User: The target is a cyanobacterial pentapeptide repeat-containing protein, possibly just one domain, and the binder is a nanobody.

Target sequence: MTAEELLKRYAAGERDFSGVDLEGVDLSGADLSGANLSRANLLAADLSGANLSRVNFTYAKLSLAKFIGATLEDANVAETSVVGTSFENANLRGVSGSFGHAHGCFFHNTIGRSGEIFVGPDSIEG

Starting nanobody: QVQLVESGGGPVEAGGSLRLSCAASGRTSSLKNMAWFRQAPGKEREFLSVLNLKSGMRSIADSVKGRFTMSRDPAKITVYLQMNGLKPEDTAVYYCAANSREDILDLVDPEEYDDWGQGTQVTVSS

Folding the sequences together gives this model.
Amino acid sequence: MTAEELLKRYAAGERDFSGVDLEGVDLSGADLSGANLSRANLLAADLSGANLSRVNFTYAKLSLAKFIGATLEDANVAETSVVGTSFENANLRGVSGSFGHAHGCFFHNTIGRSGEIFVGPDSIEG
Amino acid sequence: QVQLVESGGGPVEAGGSLRLSCAASGRTSSLKNMAWFRQAPGKEREFLSVLNLKSGMRSIADSVKGRFTMSRDPAKITVYLQMNGLKPEDTAVYYCAANSREDILDLVDPEEYDDWGQGTQVTVSS
């Protein structure tokens, strides 16, 4: 599915995009609040600056995606794959669930689930 | 088994500073994170800050940001809490905690910590 197609359907009131393939798409700045993106493939997608409040990301592939400056308030991130994913300047307040696989993520000035502030260094490699 | 020993607590006047230390010993090779909590009389344990021992990545509670700073000694498994601008409401027992968790979203919850120190009392007089 293209970003243009997704946004057209969202504007028409559609909210269920579970399991869609959005690998590498540019959704920067998009308003997808309240969408169901459970099990979606967002590998390497650009969601920077997007409004993703209350989005259901359960079981989504978020590896290599960019959420730079995005708002994920009250989103559900349970069982997501977040290898190499950037959350710099993102707002994760109120997120539910835990990342299923987290490795090599970027956190810099990120607001955490309880409002705690992530500070550098932002490498999590072991 | 891991042993955590806090030190550096004591009485201090309002507006003053203290530096707490927590040294880890024993079977420390599996430790991933060390954290500071506090517990005032009749209150639940409150998250203050956590530091990932490999990356140095930290988060800090918004309520103490700007006054408290967590740091580490890279030569040994020791973390510090620098507390500036102390207020009577900072009076509490301060605890060091440690775990081997990979997930960074749940590190605010005391139940995510496997090892705890005995605590060190900080008393801030008006």

Where is the site?

Model: It lies on strands and loops near the target's C-terminus, facing the nanobody's CDR2, CDR3 and nearby framework. Numbering is sequential along each chain, with no antibody scheme. All structures and outcomes here are computed, with each replacement's effect inferred from a prediction of the interface rather than measured.

User: The start is our incumbent, the design to beat. Binder Met57 in CDR2 touches target Phe107 and Phe118; in CDR3, Ile104 touches Phe107 and Leu105 touches Phe99. What about threonine in place of Met57, tryptophan in place of Ile104 and tyrosine in place of Leu105?

Model: The modelled interaction gets much weaker, with no reliable pose, so the incumbent stays. The larger rings may crowd the target's phenylalanines, or threonine may fall short, but this step cannot separate the causes.

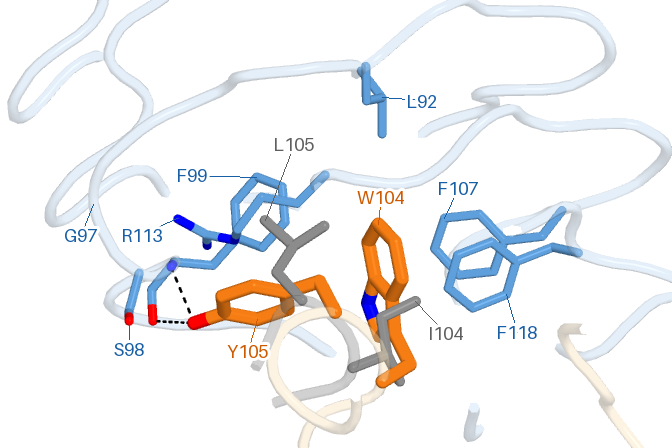
Tyrosine in place of Leu105 and tryptophan in place of Ile104 near target Phe99 and Phe107, with old side chains gray, new ones orange and target residues blue. Throughout, dashed lines are the polar contacts of just the one model drawn; some don't hold up in repeat predictions, and the text doesn't count them.

User: Ser55 in CDR2 only grazes target Pro121, Ser123 and Ile124. What does glutamate in place of Ser55 do?

Model: It is predicted to strengthen binding and is carried forward. Glutamate rests against target His103 and hydrogen-bonds to the Gly104 backbone, while binder Ile104 gains contact with Phe99. The longer side chain probably reaches polar partners that serine cannot.

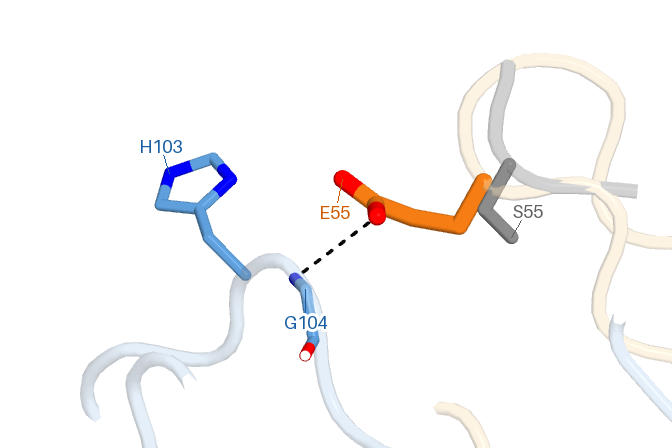
Glutamate in place of Ser55 with target His103 and Gly104, the old binder superimposed on the new pose.

User: Leu105 lies against target Phe99. How does valine in place of Leu105 fare?

Model: The calculation strongly disfavors it and finds no convincing pose, so leucine stays. Valine is also hydrophobic, but it is shorter and branches nearer the backbone, which suggests that shape matters here.

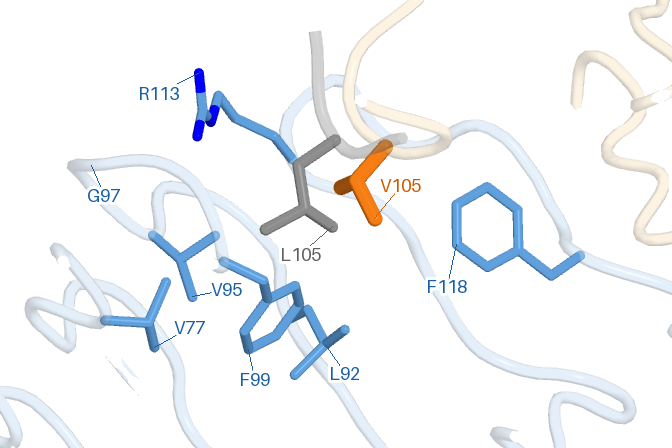
Valine in place of Leu105, with target residues including Val95, Phe99 and Arg113.

User: Val108 in CDR3 touches target Ser114 and Glu116. What about tyrosine in place of Val108?

Model: This is a better predicted binder and becomes the incumbent. Tyrosine keeps those neighbors and adds Arg113, probably because its ring covers more surface. Elsewhere, binder Phe47 now meets Glu116, Ile104 meets Phe118 and Leu105 meets Arg113.

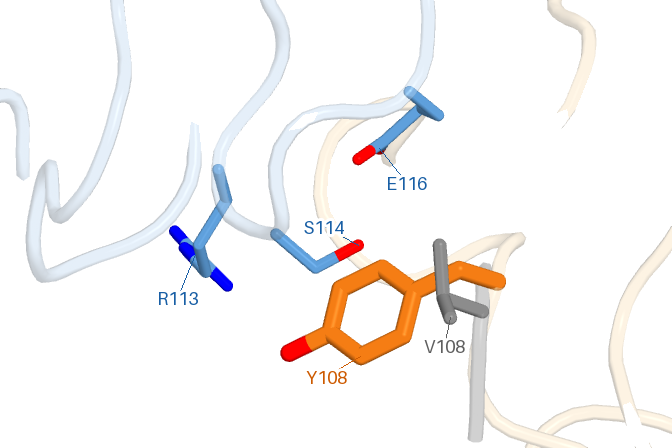
Tyrosine in place of Val108, with target Arg113, Ser114 and Glu116.

User: Leu51 in CDR2 sits against target Ile124. What happens with tyrosine in place of Leu51?

Model: The modelled interaction gets stronger, and tyrosine is kept. It trades the Ile124 contact for a hydrogen bond to target Asp122. A hydroxyl at the end of a long, rigid side chain seems well placed for that carboxylate.

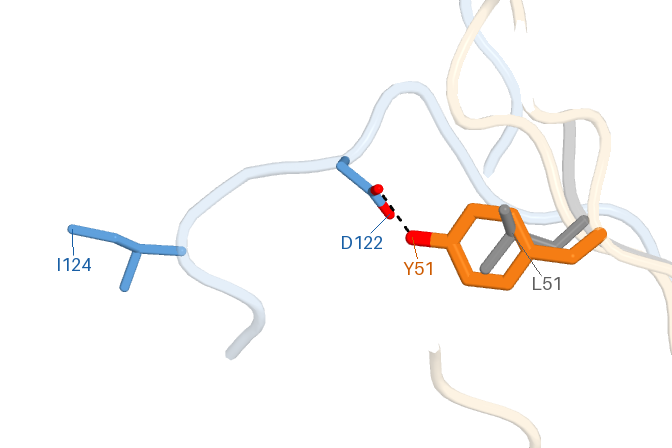
Tyrosine in place of Leu51, with target Asp122 and Ile124.

User: Ser59 in CDR2 contacts target Glu116 and Phe118. And isoleucine in place of Ser59?

Model: Predicted binding is essentially unchanged, so serine remains. Isoleucine touches the same residues, while binder Phe47 loses Glu116. Extra hydrophobic bulk apparently offers little here.

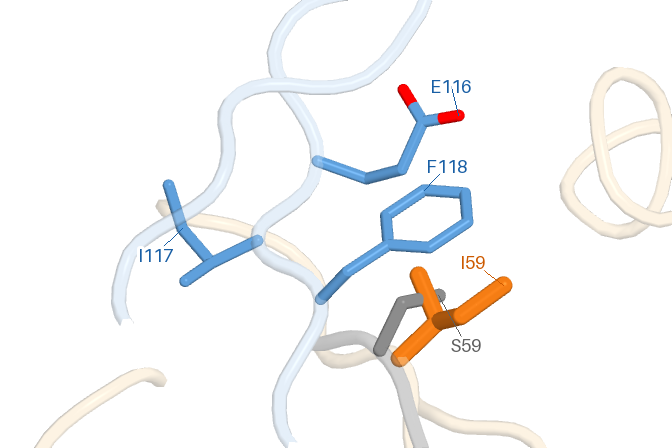
Isoleucine in place of Ser59, with target Glu116, Ile117 and Phe118.

User: Gly56 in CDR2 forms a backbone hydrogen bond with target Asp122, Ser59 contacts Glu116 and Phe118, and Asp106 in CDR3 makes a salt bridge with Arg113. What about leucine in place of Gly56, isoleucine in place of Ser59 and tyrosine in place of Asp106?

Model: Together they are predicted to improve binding, and all three enter the incumbent. Leu56 keeps the backbone bond and adds target Ile124, while Ile59 has the same partners as serine. Tyr106 gives up the salt bridge, lies against Gly97 and Arg113, and hydrogen-bonds to the Gly97 backbone. Binder Tyr108 switches from packing to hydrogen bonding with Arg113, and Phe47 loses Glu116. Broader surface contact may explain the gain, but no single replacement can be credited.

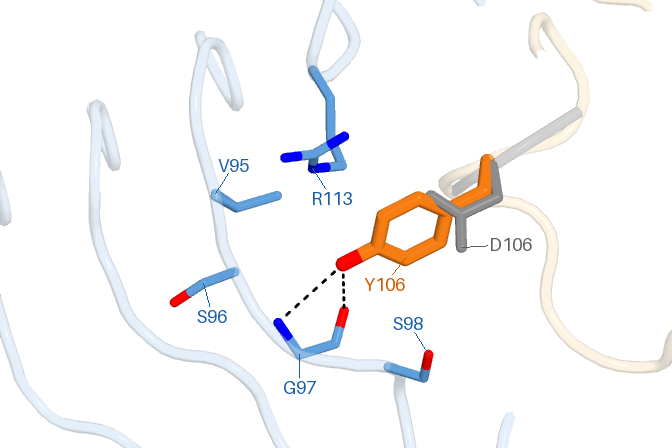
Tyrosine in place of Asp106, with target residues including Gly97, Ser98 and Arg113.

User: Leu105 now touches target Phe99 and Arg113. What does arginine in place of Leu105 do?

Model: It gives a far poorer predicted binder with no dependable pose, and is dropped. A positive charge would plausibly be unwelcome between a phenylalanine and another arginine. Together with the valine result, this suggests a need for both leucine's shape and its nonpolar character.

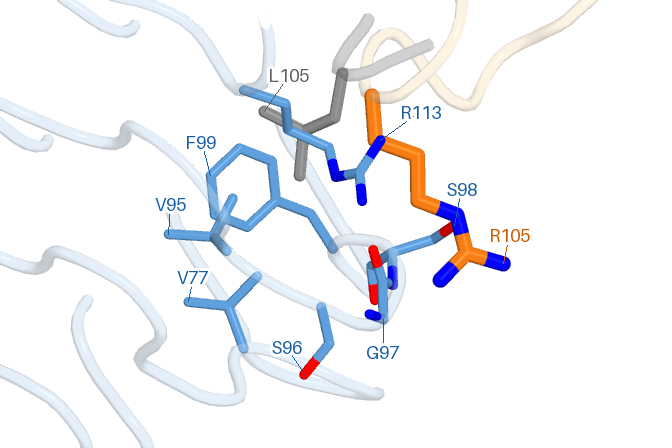
Arginine in place of Leu105 near target Phe99 and Arg113, the variant superimposed on the earlier design's pose.

User: Ile59 rests on target Glu116 and Phe118. How about valine in place of Ile59?

Model: The calculation shows no real preference, so isoleucine stays. Valine keeps the same contacts. With serine also comparable earlier, this position looks tolerant of small and medium side chains.

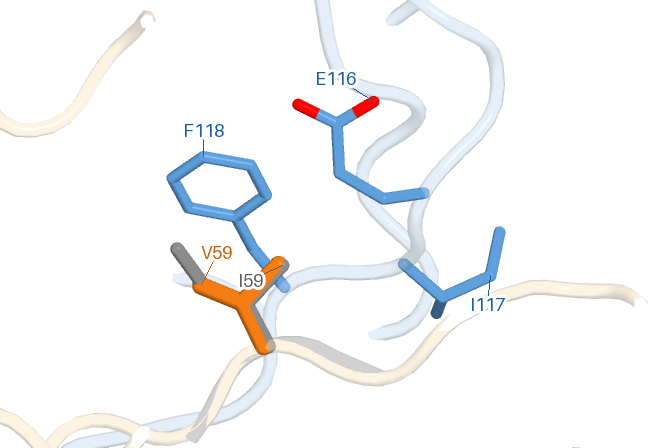
Valine in place of Ile59, with target Glu116, Ile117 and Phe118.

User: Arg58 in CDR2 has a backbone hydrogen bond with target Val119 and a salt bridge with Asp122. Leu105 touches Phe99 and Arg113, and Tyr106 engages Gly97 and Arg113. What about asparagine in place of Arg58, asparagine in place of Leu105 and isoleucine in place of Tyr106?

Model: The set is predicted to weaken binding severely and is discarded. No trustworthy pose emerges. Losing Leu105 could be enough, given the earlier steps, but the salt bridge and tyrosine ring go too, so the blame cannot be assigned.

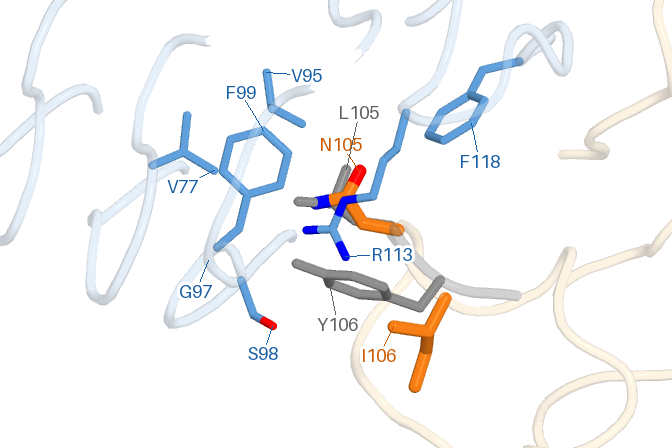
Asparagine in place of Leu105 and isoleucine in place of Tyr106, with target residues including Gly97, Phe99 and Arg113.

User: Tyr51 touches and hydrogen-bonds to target Asp122. What happens with aspartate in place of Tyr51?

Model: The modelled interaction gets weaker, so tyrosine is retained. Aspartate makes no lasting contact with the target; it is probably too short, and its charge may repel Asp122. Binder Tyr106 also stops packing against Gly97, though Leu105 gains Val95.

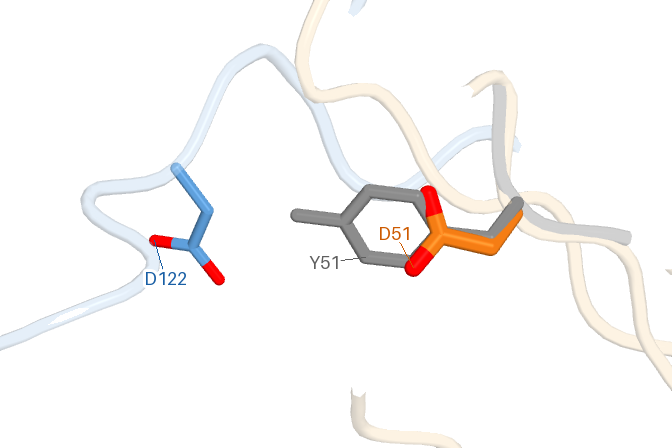
Aspartate in place of Tyr51, with target Asp122.

User: Glu55 now hydrogen-bonds to target His103 as well as the Gly104 backbone. What about threonine in place of Glu55?

Model: The calculation disfavors it, and glutamate stays. Threonine merely brushes Pro121, and new contacts made by binder Arg58, Leu105 and Tyr108 do not compensate. Like serine, it seems too short to make glutamate's bonds.

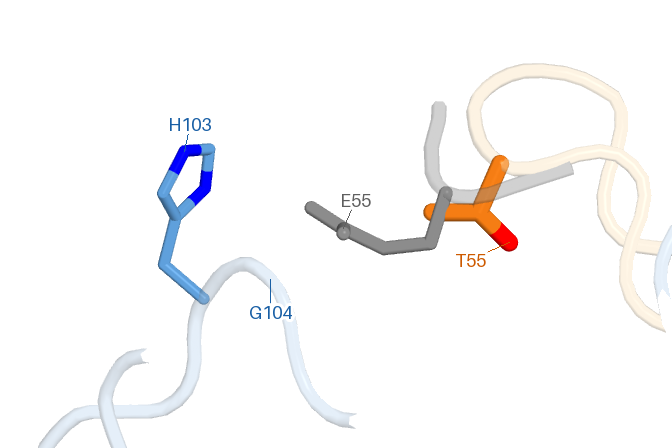
Threonine in place of Glu55, with target His103 and Gly104.

User: Leu56 has its backbone bond to target Asp122 and its side chain against Ile124. How does asparagine in place of Leu56 fare?

Model: Predicted binding holds about level, leaving the incumbent as it is. Asparagine preserves the backbone bond and swaps Ile124 for a hydrogen bond to target Glu125, while binder Tyr51 packs less against Asp122. The gains and losses may roughly cancel.

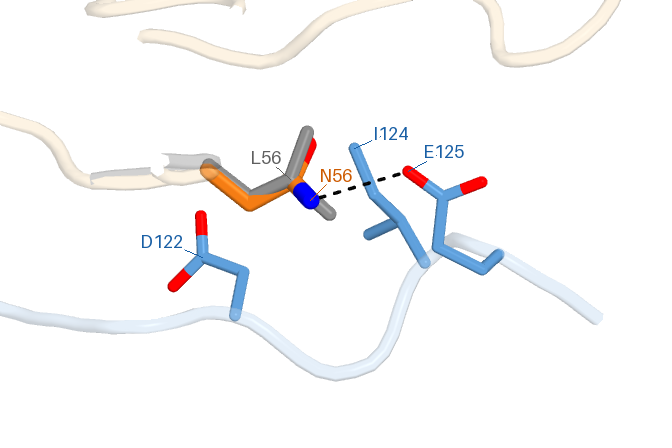
Asparagine in place of Leu56, with target Asp122, Ile124 and Glu125.

User: Met57 lies against target Phe107 and Phe118. What does serine in place of Met57 do?

Model: It is predicted to impair binding, so methionine stays. Serine makes only glancing contact with Phe107, Val119 and Gly120. Binder Ile104 loses Phe99 and Tyr51 packs less against Asp122, although Leu105 gains Val95. Methionine's long, nonpolar chain probably fills space beside the rings that serine leaves empty.

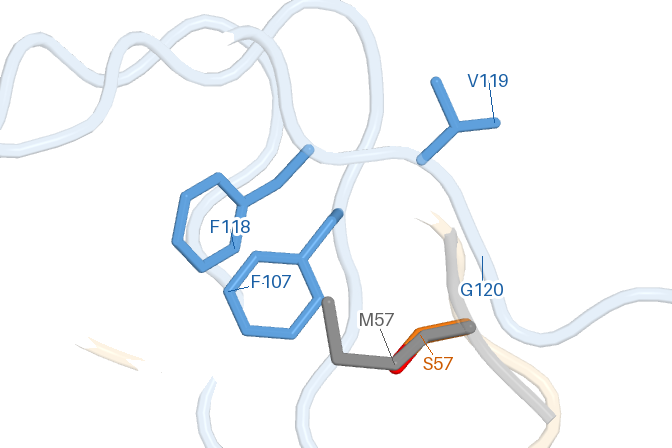
Serine in place of Met57, with target Phe107, Phe118, Val119 and Gly120.

User: Back at Leu56, which contacts target Asp122 and Ile124, what about phenylalanine in place of Leu56?

Model: The modelled interaction is about as strong as before, and leucine remains. The Ile124 contact disappears, but the backbone bond to Asp122 persists. Since leucine, asparagine and phenylalanine fare alike, that bond likely matters more than the side chain.

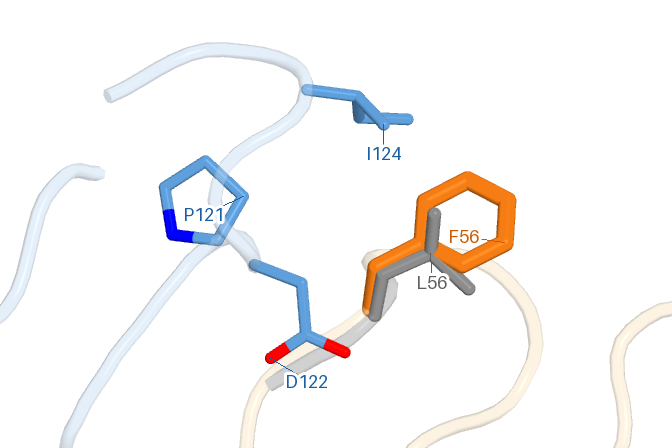
Phenylalanine in place of Leu56, with target Pro121, Asp122 and Ile124.

User: Glu55 bonds to target His103 and Gly104. And proline in place of Glu55?

Model: This is a much poorer predicted binder and is not adopted. Proline holds no stable contact with the target. Binder Leu56 loses its backbone bond to Asp122, Tyr51 its packing there, and framework Lys65 its hydrogen bond to Asn109, while Arg58 gains packing against Val119. Beyond removing glutamate's bonds, proline's constrained backbone may distort CDR2, which would explain the larger loss than with threonine.

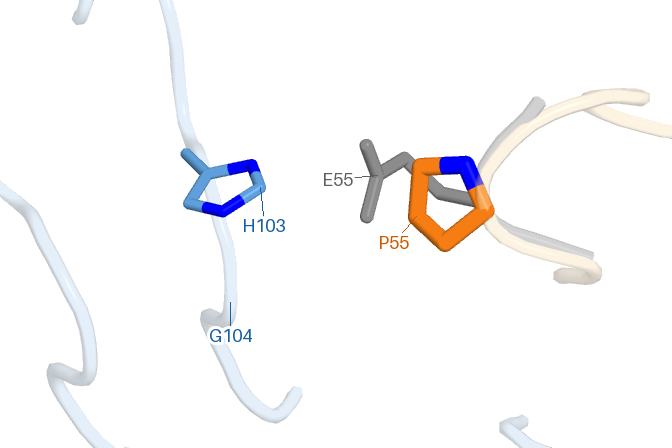
Proline in place of Glu55, with target His103 and Gly104.

User: Ile104 touches target Phe99, Phe107 and Phe118. What happens with phenylalanine in place of Ile104?

Model: Predicted binding hardly moves, so isoleucine stays. The ring keeps those partners and also reaches target Ala102, without evident benefit. Either hydrophobic side chain seems to fit; tryptophan, tried only alongside other replacements, remains an open question.

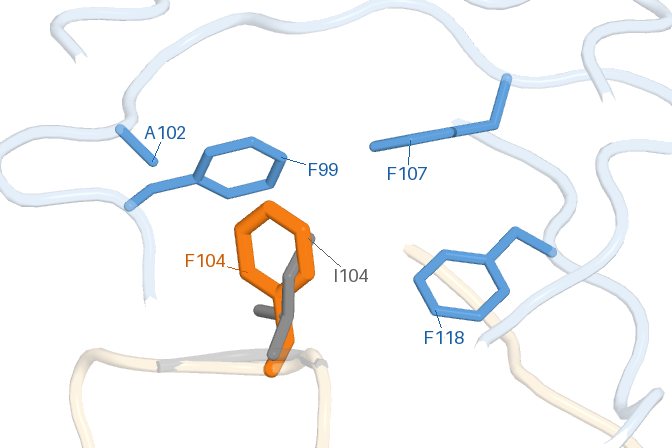
Phenylalanine in place of Ile104, with target Phe99, Ala102, Phe107 and Phe118.

User: Which design comes out best overall?

Model: The incumbent from the seventh step, carrying Tyr51, Glu55, Leu56, Ile59, Tyr106 and Tyr108. It is a far better predicted binder than the start, with a confidently modelled interface.

Final nanobody: QVQLVESGGGPVEAGGSLRLSCAASGRTSSLKNMAWFRQAPGKEREFLSVYNLKELMRIIADSVKGRFTMSRDPAKITVYLQMNGLKPEDTAVYYCAANSREDILYLYDPEEYDDWGQGTQVTVSS

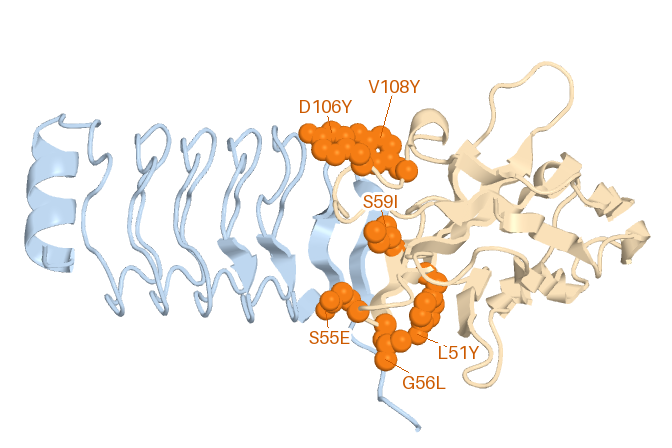
The whole final complex, with the target pale blue, the binder pale orange and side chains that differ from the start as orange spheres.

User: What does this target want from a binder?

Model: The predictions favor hydrophobic cover for target Phe99, Phe107 and Phe118, supplied by binder Met57, isoleucine or phenylalanine at 104, and especially Leu105. Around that patch, they favor side chains with reach and hydrogen-bonding ability: Glu55 for target His103 and Gly104, Tyr51 for Asp122, and Tyr108 for Arg113. Binder Tyr106 fits against Gly97, though its own contribution is never isolated.

The modelled interface also has backbone bonds from binder positions 56, 58 and 60 to target Asp122, Val119 and Ile117, plus a hydrogen bond from binder Asp103 to Ser98. Side chains at binder 56 and 59 can vary.

The calculations argue most strongly against valine or arginine at binder 105 and proline at 55, and also against short side chains at 55, serine at 57 and aspartate at 51.